Interviewer: The target is a ChsH2 C-terminal OB-fold domain-containing protein from Geobacteraceae.

Target sequence: MSVSSGGGREMERRGTIYTYSVVHSGIGAFQEITPYVLAVVEENMKKRMARVVGYSDKTAITIGMEVTFLTDDERGNPVYTFG

Starting nanobody, numbered sequentially along the chain: QVQLQESGGGLVQAGGSLRLSCAGSGRTSDVKAYAWFRQAPGKEREFVSSIYLDTGVTVYRDSVKGRFTIARDNAANAVYLQMNSLKPEDTAVYYCAASLRGSRERYWGQGTQVTVSS

Predicted structure:
């Protein structure tokens, strides 16, 4: 449950990666832009397509690894992050 | 265990800039990432940007990419959000958040109001 006013502590929601693909978005001079991961993430026994941000060249992705819920995007799709 | 205090909010005309600051205190050595979220009246809180301290990786909400920049002050337990080319839809209370290593805990600041007039 998100905090609707300032201050406090909350517990982050977590999901696990069921499947994934790395989507590259840079070309030429933009290759230094961090690519993103598109994944099916399982949370509370439900699988949803999600973007997983925070990916770098050094990120090791495994099926079943935990990712942390960040937000729903503008279309209502979930966004998670590594770590 | 971690206390966060935002500053730098205010009233600004569209096209203008503001820089938000977030000062951390307490067990800040355990923080793995700082983030900014925002909440407009009648809307759910939404992610804006984050920075991962061990890697330097930054993440931005699509609608702010190219306009907002998150950065860490190496000398202080502080993070900044530089907001350029501000739009009325950026109007919200902005909250700083800290995520801890080895924990699911996330700590929030009190928030700072940003109002962008047309």
């Amino acid at each position: 449950m998100s905090v609707s006013s300032g201050g406090g502590r909350e517990m982050e929601r977590r999901g696990t990666i069921y499947t994934y693909s790395v989507v590259h978005s840079g070309i030429g001079a933009f290759q230094e832009i961090t690519p993103y991961v598109l994944a099916v993430v399982e949370e509370n026994m439900k699988k949803r397509m999600a973007r997983v941000v925070g990916y770098s060249d050094k990120t090791a992705i495994t099926i079943g690894m935990e990712v942390t819920f960040l937000t729903d995007d503008e279309r209502g799709n979930p966004v998670y992050t590594f770590g | 265990q971690v206390q966060l205090q935002e500053s730098g909010g205010g009233l600004v005309q569209a096209g203008g800039s503001l820089r938000l600051s977030c000062a951390g205190s307490g067990r800040t050595s355990d923080v793995k990432a700082y983030a900014w979220f925002r909440q407009a009246p009648g809307k759910e809180r939404e992610f804006v940007s984050s920075i991962y301290l061990d890697t330097g990786v930054t993440v931005y909400r699509d609608s702010v990419k190219g306009r907002f920049t998150i950065a860490r002050d190496n000398a202080a337990n502080a993070v900044y959000l530089q907001m350029n080319s501000l739009k009325p839809e950026d109007t919200a209370v902005y909250y700083c958040a800290a995520s801890l290593r080895g924990s699911r805990e996330r700590y929030w600041g009190q928030g700072t109001q940003v109002t962008v007039s047309s």

Designer: All the structures and outcomes here are a model's predictions, plausible but untested by measurement.

Interviewer: The starting nanobody is our reference. What happens with S99T and S103T in its CDR3?

Designer: Predicted binding is reduced. The binder's S99 hydrogen-bonds to the target's E12, and its S103 backbone to the target's R14. With threonines, the model cannot place the binder reliably. Their extra methyl groups may crowd the loop, but either edit could be responsible.

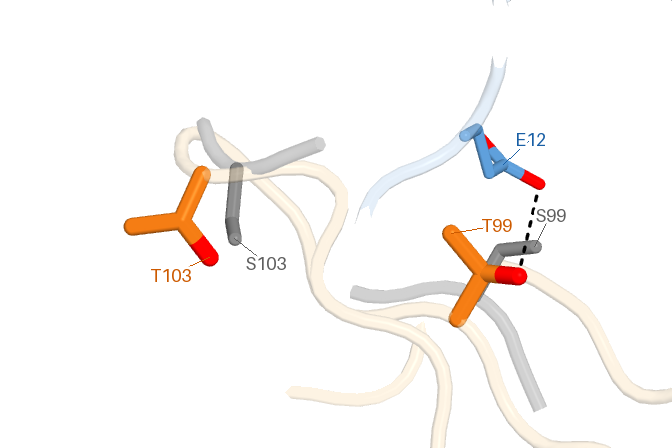
S99T and S103T near the target's E12, with old side chains gray, new ones orange and target residues blue, as in every close-up. The close-ups each come from a single predicted structure, whose polar contacts are dashed; a bond that most other predictions lack is treated as absent in the text.

Interviewer: What about V59W in CDR2 with R104W in CDR3?

Designer: Predicted binding is essentially unchanged, so the reference stays. Tryptophan 59 keeps valine's contact with the target's V53 and reaches V79 too. Tryptophan 104 lies against the target's R14, E66, T68 and G83, removing arginine's like-charge clash with R14 but also its salt bridge to E66. The binder shifts position, and gains and losses may cancel.

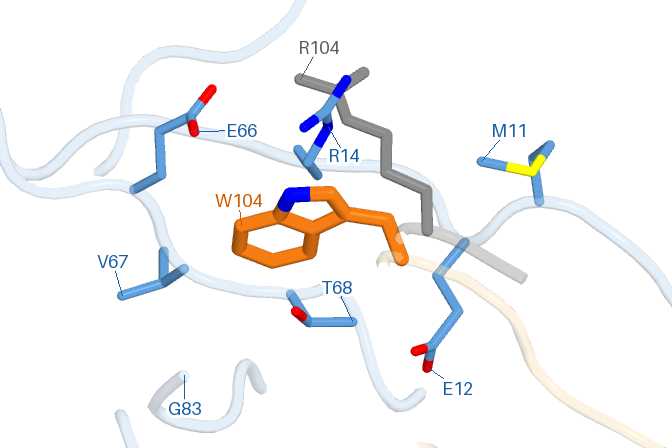
R104W with the target's M11, E12, R14, E66, T68 and G83.

Interviewer: And A33F in CDR1 with E105V in CDR3?

Designer: This pair is expected to enhance affinity, and both edits enter the reference. Alanine had no steady contact, whereas phenylalanine reaches the target's L70 and T81, plausibly burying nonpolar surface. Valine still rests against the target's R9, though without glutamate's salt bridge. The binder's R106 also gains a hydrogen bond to the target's F69 backbone. This step cannot divide the credit.

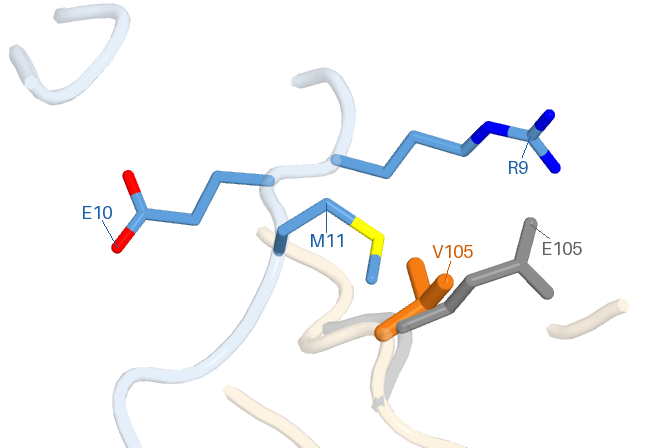
E105V beside the target's R9, E10 and M11.

Interviewer: What does R104P do alone?

Designer: It makes a poorer predicted binder. Proline preserves the backbone hydrogen bond to the target's E12 and the contact with M11, but gives up the packing against R14 and the E66 salt bridge. Those losses seem to outweigh relief from the neighboring positive charge.

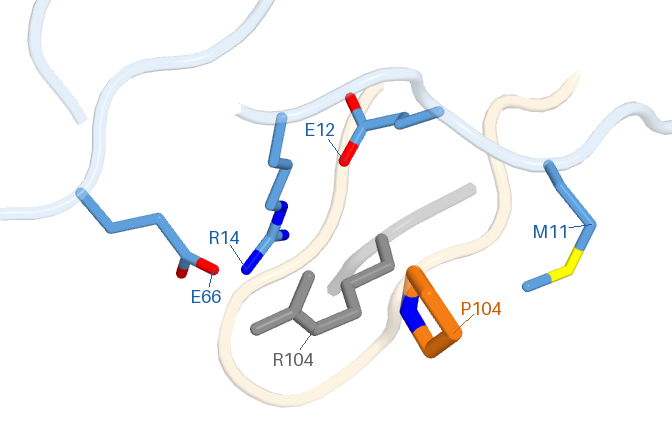
R104P with the target's M11, E12, R14 and E66.

Interviewer: How does K32V in CDR1 fare?

Designer: The modelled interface improves, and V32 joins the reference. Lysine lay against the target's terminal G83 and hydrogen-bonded to its backbone. Valine keeps only the packing, while the binder's framework Y95 picks up contact with the target's G6. A compact side chain may settle here more easily than flexible lysine, though the contacts don't fully explain the gain.

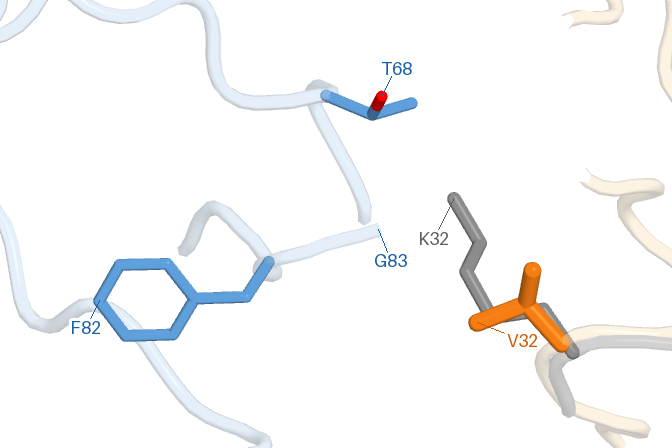
K32V near the target's T68, F82 and G83.

Interviewer: Next, F33I with Y52H in CDR2?

Designer: Predicted binding is greatly reduced. Isoleucine touches the target's T81 but misses L70, which the phenylalanine ring covered. Histidine stays against the target's G54 and exchanges tyrosine's hydrogen bond to T81 for one to the F82 backbone. I suspect the lost L70 contact, but the edits aren't separated here.

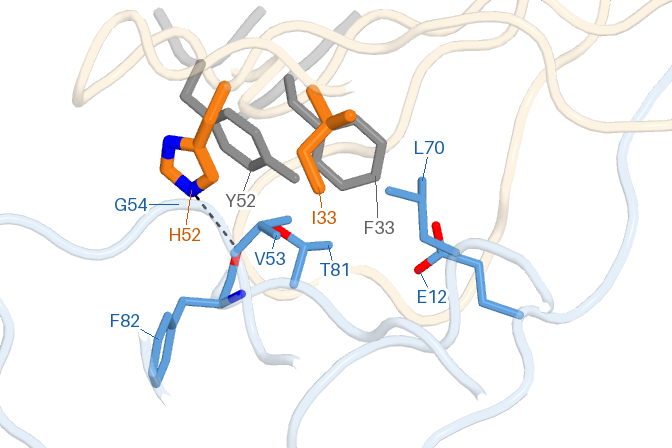
Y52H and F33I with the target's G54, L70, T81 and F82.

Interviewer: What about V59N?

Designer: It is expected to reduce affinity. Asparagine still meets the target's V53 and adds a hydrogen bond to R51, while the binder's V32 loses the target's G83. A polar amide is probably a poor partner for V53's greasy side chain, and an added hydrogen bond need not repay the cost of shedding water.

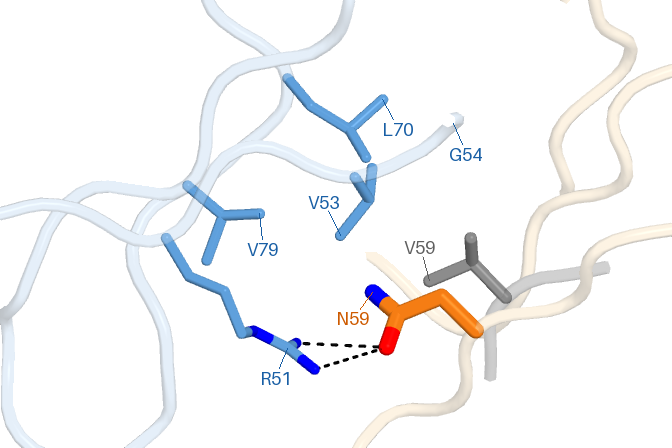
V59N near the target's R51 and V53.

Interviewer: Suppose we combine F33P, V59I, S103T and Y107N.

Designer: The modelled interface deteriorates. Proline 33 loses the target's L70 and T81, although isoleucine 59 extends from V53 to G54. In CDR3, position 103 only grazes the target either way, and asparagine 107 keeps tyrosine's contact with the target's R9. The missing ring at 33 is a likely cause, among several edits.

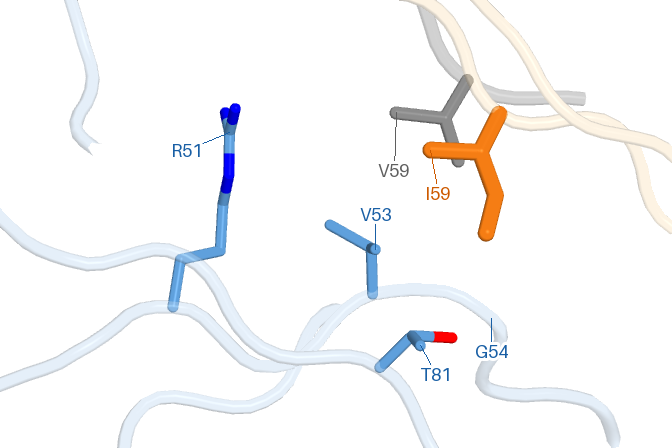
V59I with the target's R51, V53, G54 and T81.

Interviewer: And V32L, F33A, S99I and V105E together?

Designer: That is a much poorer predicted binder. Leucine 32 only brushes the target's F82 and G83, alanine 33 makes no lasting contact, and isoleucine 99 cannot supply serine's hydrogen bond to the target's E12. Glutamate 105 restores the salt bridge with the target's R9, which is evidently not enough to compensate.

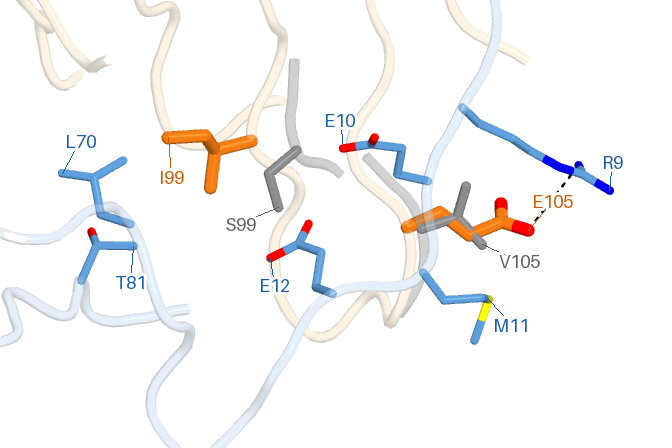
V105E and S99I with the target's R9, E12, L70 and T81.

Interviewer: What does Y52H do by itself?

Designer: Predicted binding is about the same, and the reference keeps tyrosine. Histidine again lies against the target's G54 and moves the hydrogen bond from T81 to the F82 backbone. Since that exchange is tolerated, the large drop with F33I and Y52H points mainly to F33I.

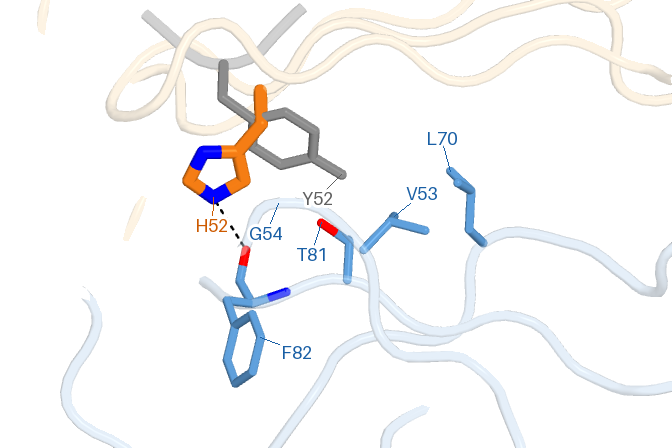
Y52H beside the target's G54, T81 and F82.

Interviewer: How about F33A, Y52F, V57T and V105G?

Designer: Predicted binding falls sharply, and no dependable bound structure emerges. The edits remove the ring covering the target's L70, the hydroxyl bonded to its T81 and the side chain against its R9. They also put a polar group at CDR2 position 57, beside the target's G54 and S56. Any of these could contribute.

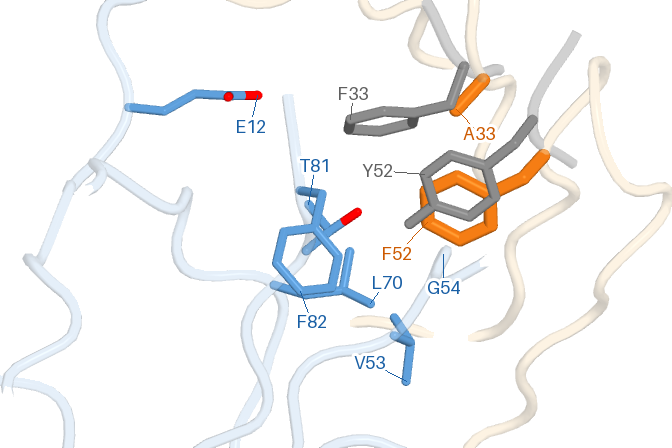
Y52F and F33A with the target's G54, L70 and T81.

Interviewer: What happens with V59I and, in CDR3, R106Y?

Designer: They are expected to reduce affinity greatly, leaving the binder's placement uncertain. In the reference, R106 pairs backbones with the target's E10, forms a salt bridge with E12 and hydrogen-bonds to the F69 backbone. Tyrosine has no positive charge for that acidic patch. It seems a likelier cause than the modest enlargement beside the target's V53, though neither edit is isolated.

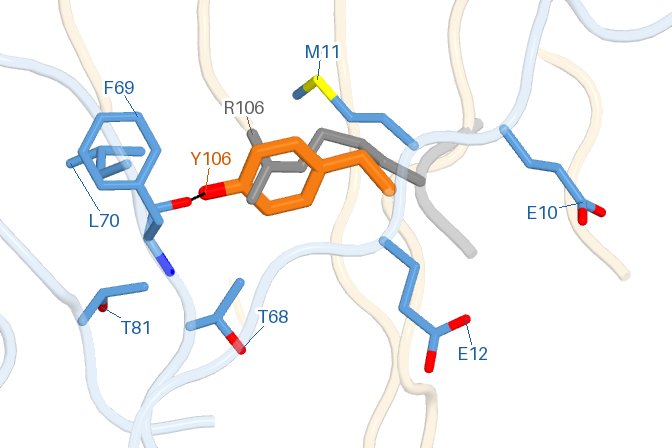
R106Y near the target's E10, E12 and F69.

Interviewer: And Y52R with R106K?

Designer: The modelled interface deteriorates markedly. Lysine keeps the links to the target's E10 and E12 but loses the bond to the F69 backbone, so charge alone may not replace arginine's broad, hydrogen-bonding tip. Arginine 52 contacts the target's G54 and bonds to F82 instead of T81; its charge and flexibility could also cost something.

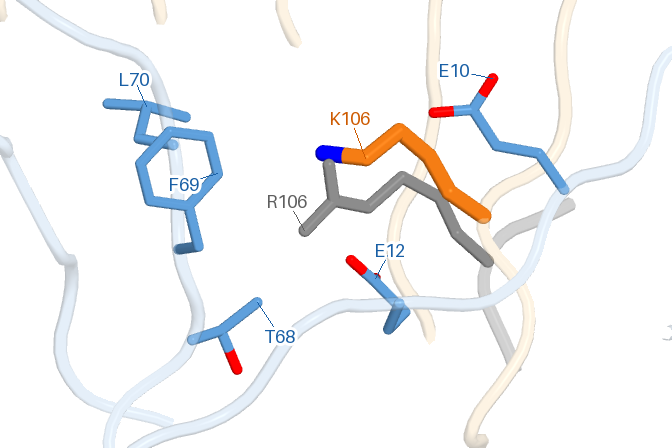
R106K with the target's E10, E12 and F69.

Interviewer: What about Y52F, D54G, R106K and Y107S?

Designer: Predicted binding is reduced. Phenylalanine 52 lies against the target's V53, G54 and T81 without a hydrogen bond, and the binder's position 54 has no steady contact before or after. Lysine again misses the target's F69, and serine 107 hardly reaches R9. Both R106K variants lose ground, though they fall by different amounts, so the accompanying edits matter too.

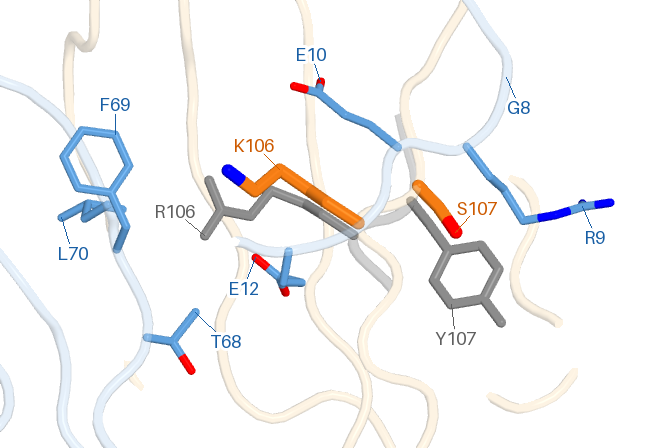
R106K and Y107S with the target's R9, E10, E12 and F69.

Interviewer: Next, T55S in CDR2 with S99P?

Designer: This is a poorer predicted binder. Serine 55 retains little of threonine's contact with the target's S56, and proline 99 has no hydroxyl for the target's E12. The framework residues Y95 and W108 also lose their packing against the target's G6 and G7, perhaps because proline reshapes CDR3.

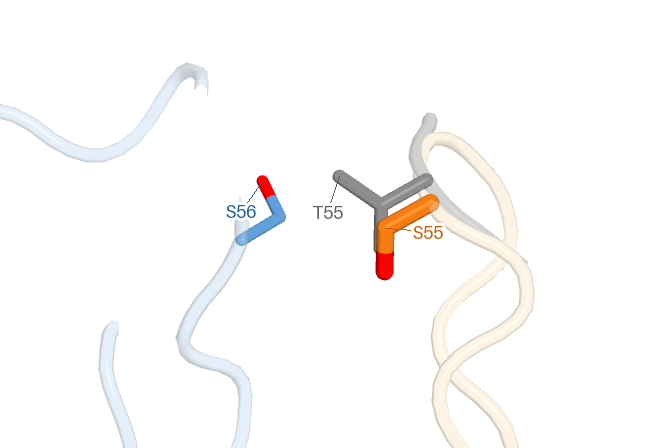
T55S beside the target's S56.

Interviewer: How do Y52H, L53W, L100I and R104P fare together?

Designer: Predicted binding is improved, and all four are carried into the reference. Histidine bonds to the target's F82 backbone, while position 53 stays without steady contact. The backbone of isoleucine 100 gains a hydrogen bond to the target's R14. Proline 104 keeps the backbone bond to E12, shedding both the R14 repulsion and the E66 salt bridge. The binder's S50 also meets the target's L70.

Alone, Y52H was neutral and R104P unfavorable, the latter before K32V. The combination may shape the loops better, but no single edit earns the credit.

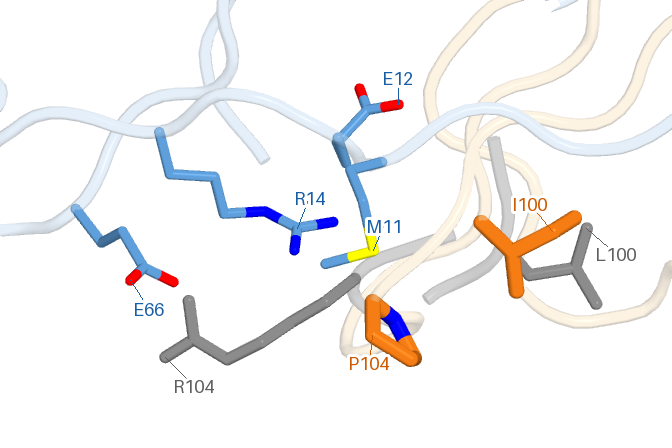
R104P and L100I with the target's M11, E12, R14 and E66.

Interviewer: What about S99D, R101L, G102A and Y107N, all in CDR3?

Designer: Predicted binding is greatly reduced, with no trustworthy placement of the binder. Aspartate would set a negative charge beside the target's E12, where serine made a hydrogen bond. R101 and G102 only skimmed the target but may shape the loop, and Y107 lay against the target's R9. Repulsion is a plausible but unproven cause.

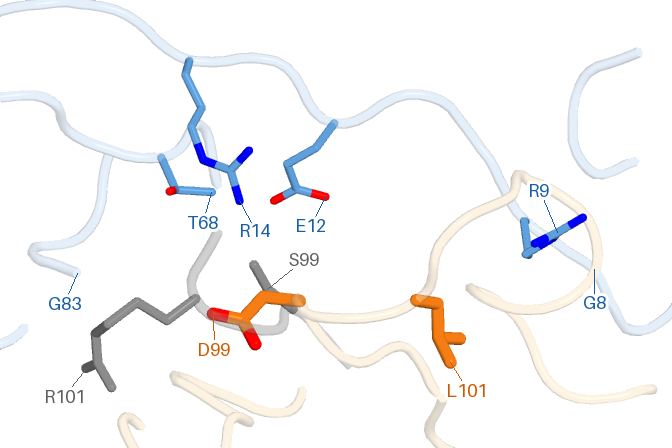
S99D and R101L, overlaid on the reference's pose, with the target's E12, R14 and G83.

Interviewer: And F33I with Y107N?

Designer: The modelled interface deteriorates severely. Isoleucine again holds the target's T81 but not L70, and the binder's S50 loses L70 as well. Asparagine now scarcely contacts the target's R9, and the binder's R106 loses a backbone bond to the target's E12. Both the nonpolar patch and the CDR3 pairing appear to loosen.

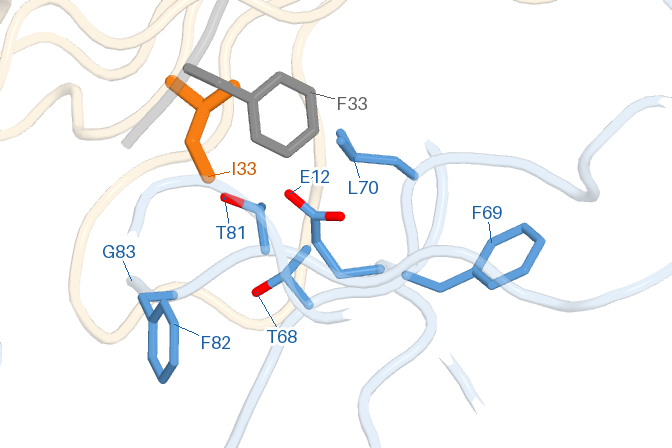
F33I near the target's L70 and T81.

Interviewer: What does F33V do alone?

Designer: It is expected to reduce affinity greatly, so it is not kept. The model finds no convincing bound arrangement. Valine is hydrophobic, but presumably too short to span the target's L70 and T81 as phenylalanine does. This isolates the importance of position 33, and fits the losses in every variant that replaced its ring.

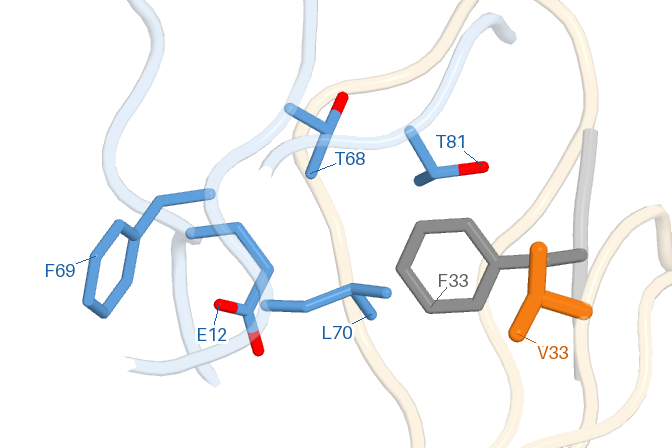
F33V with the target's L70 and T81.

Interviewer: Which design is best overall, and what does this target want?

Designer: The best carries K32V, A33F, Y52H, L53W, L100I, R104P and E105V. It is a far better predicted binder than the start, with a confidently modelled interface.

Final sequence: QVQLQESGGGLVQAGGSLRLSCAGSGRTSDVVFYAWFRQAPGKEREFVSSIHWDTGVTVYRDSVKGRFTIARDNAANAVYLQMNSLKPEDTAVYYCAASIRGSPVRYWGQGTQVTVSS

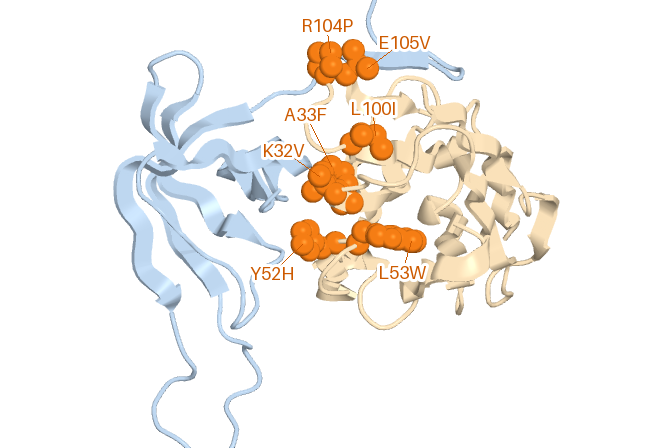
The final complex, with the target pale blue, the binder pale orange and side chains that differ from the start as orange spheres.

Designer: The predictions favor phenylalanine at binder position 33, covering the target's L70 and T81, with framework F47 alongside on L70 and T71. They favor compact valine at 32 against the target's G83, a nonpolar residue at 59 against V53, and a hydrogen-bonding ring, histidine or tyrosine, at 52.

They also favor preserving the backbone pairing of binder positions 104, 106, 108 and 109 with the target's G7 to E12 stretch. Around it, serine at 99 and arginine at 106 engage the target's E12, with the arginine also reaching the F69 backbone, while V105 and Y107 rest on the target's R9. Proline at 104 is favored only in combination.

They argue against smaller residues at 33 and asparagine at 59. Replacing S99, R106 or Y107 also looks risky, although those changes always came with others. An extra salt bridge or hydrogen bond does not by itself ensure better predicted binding.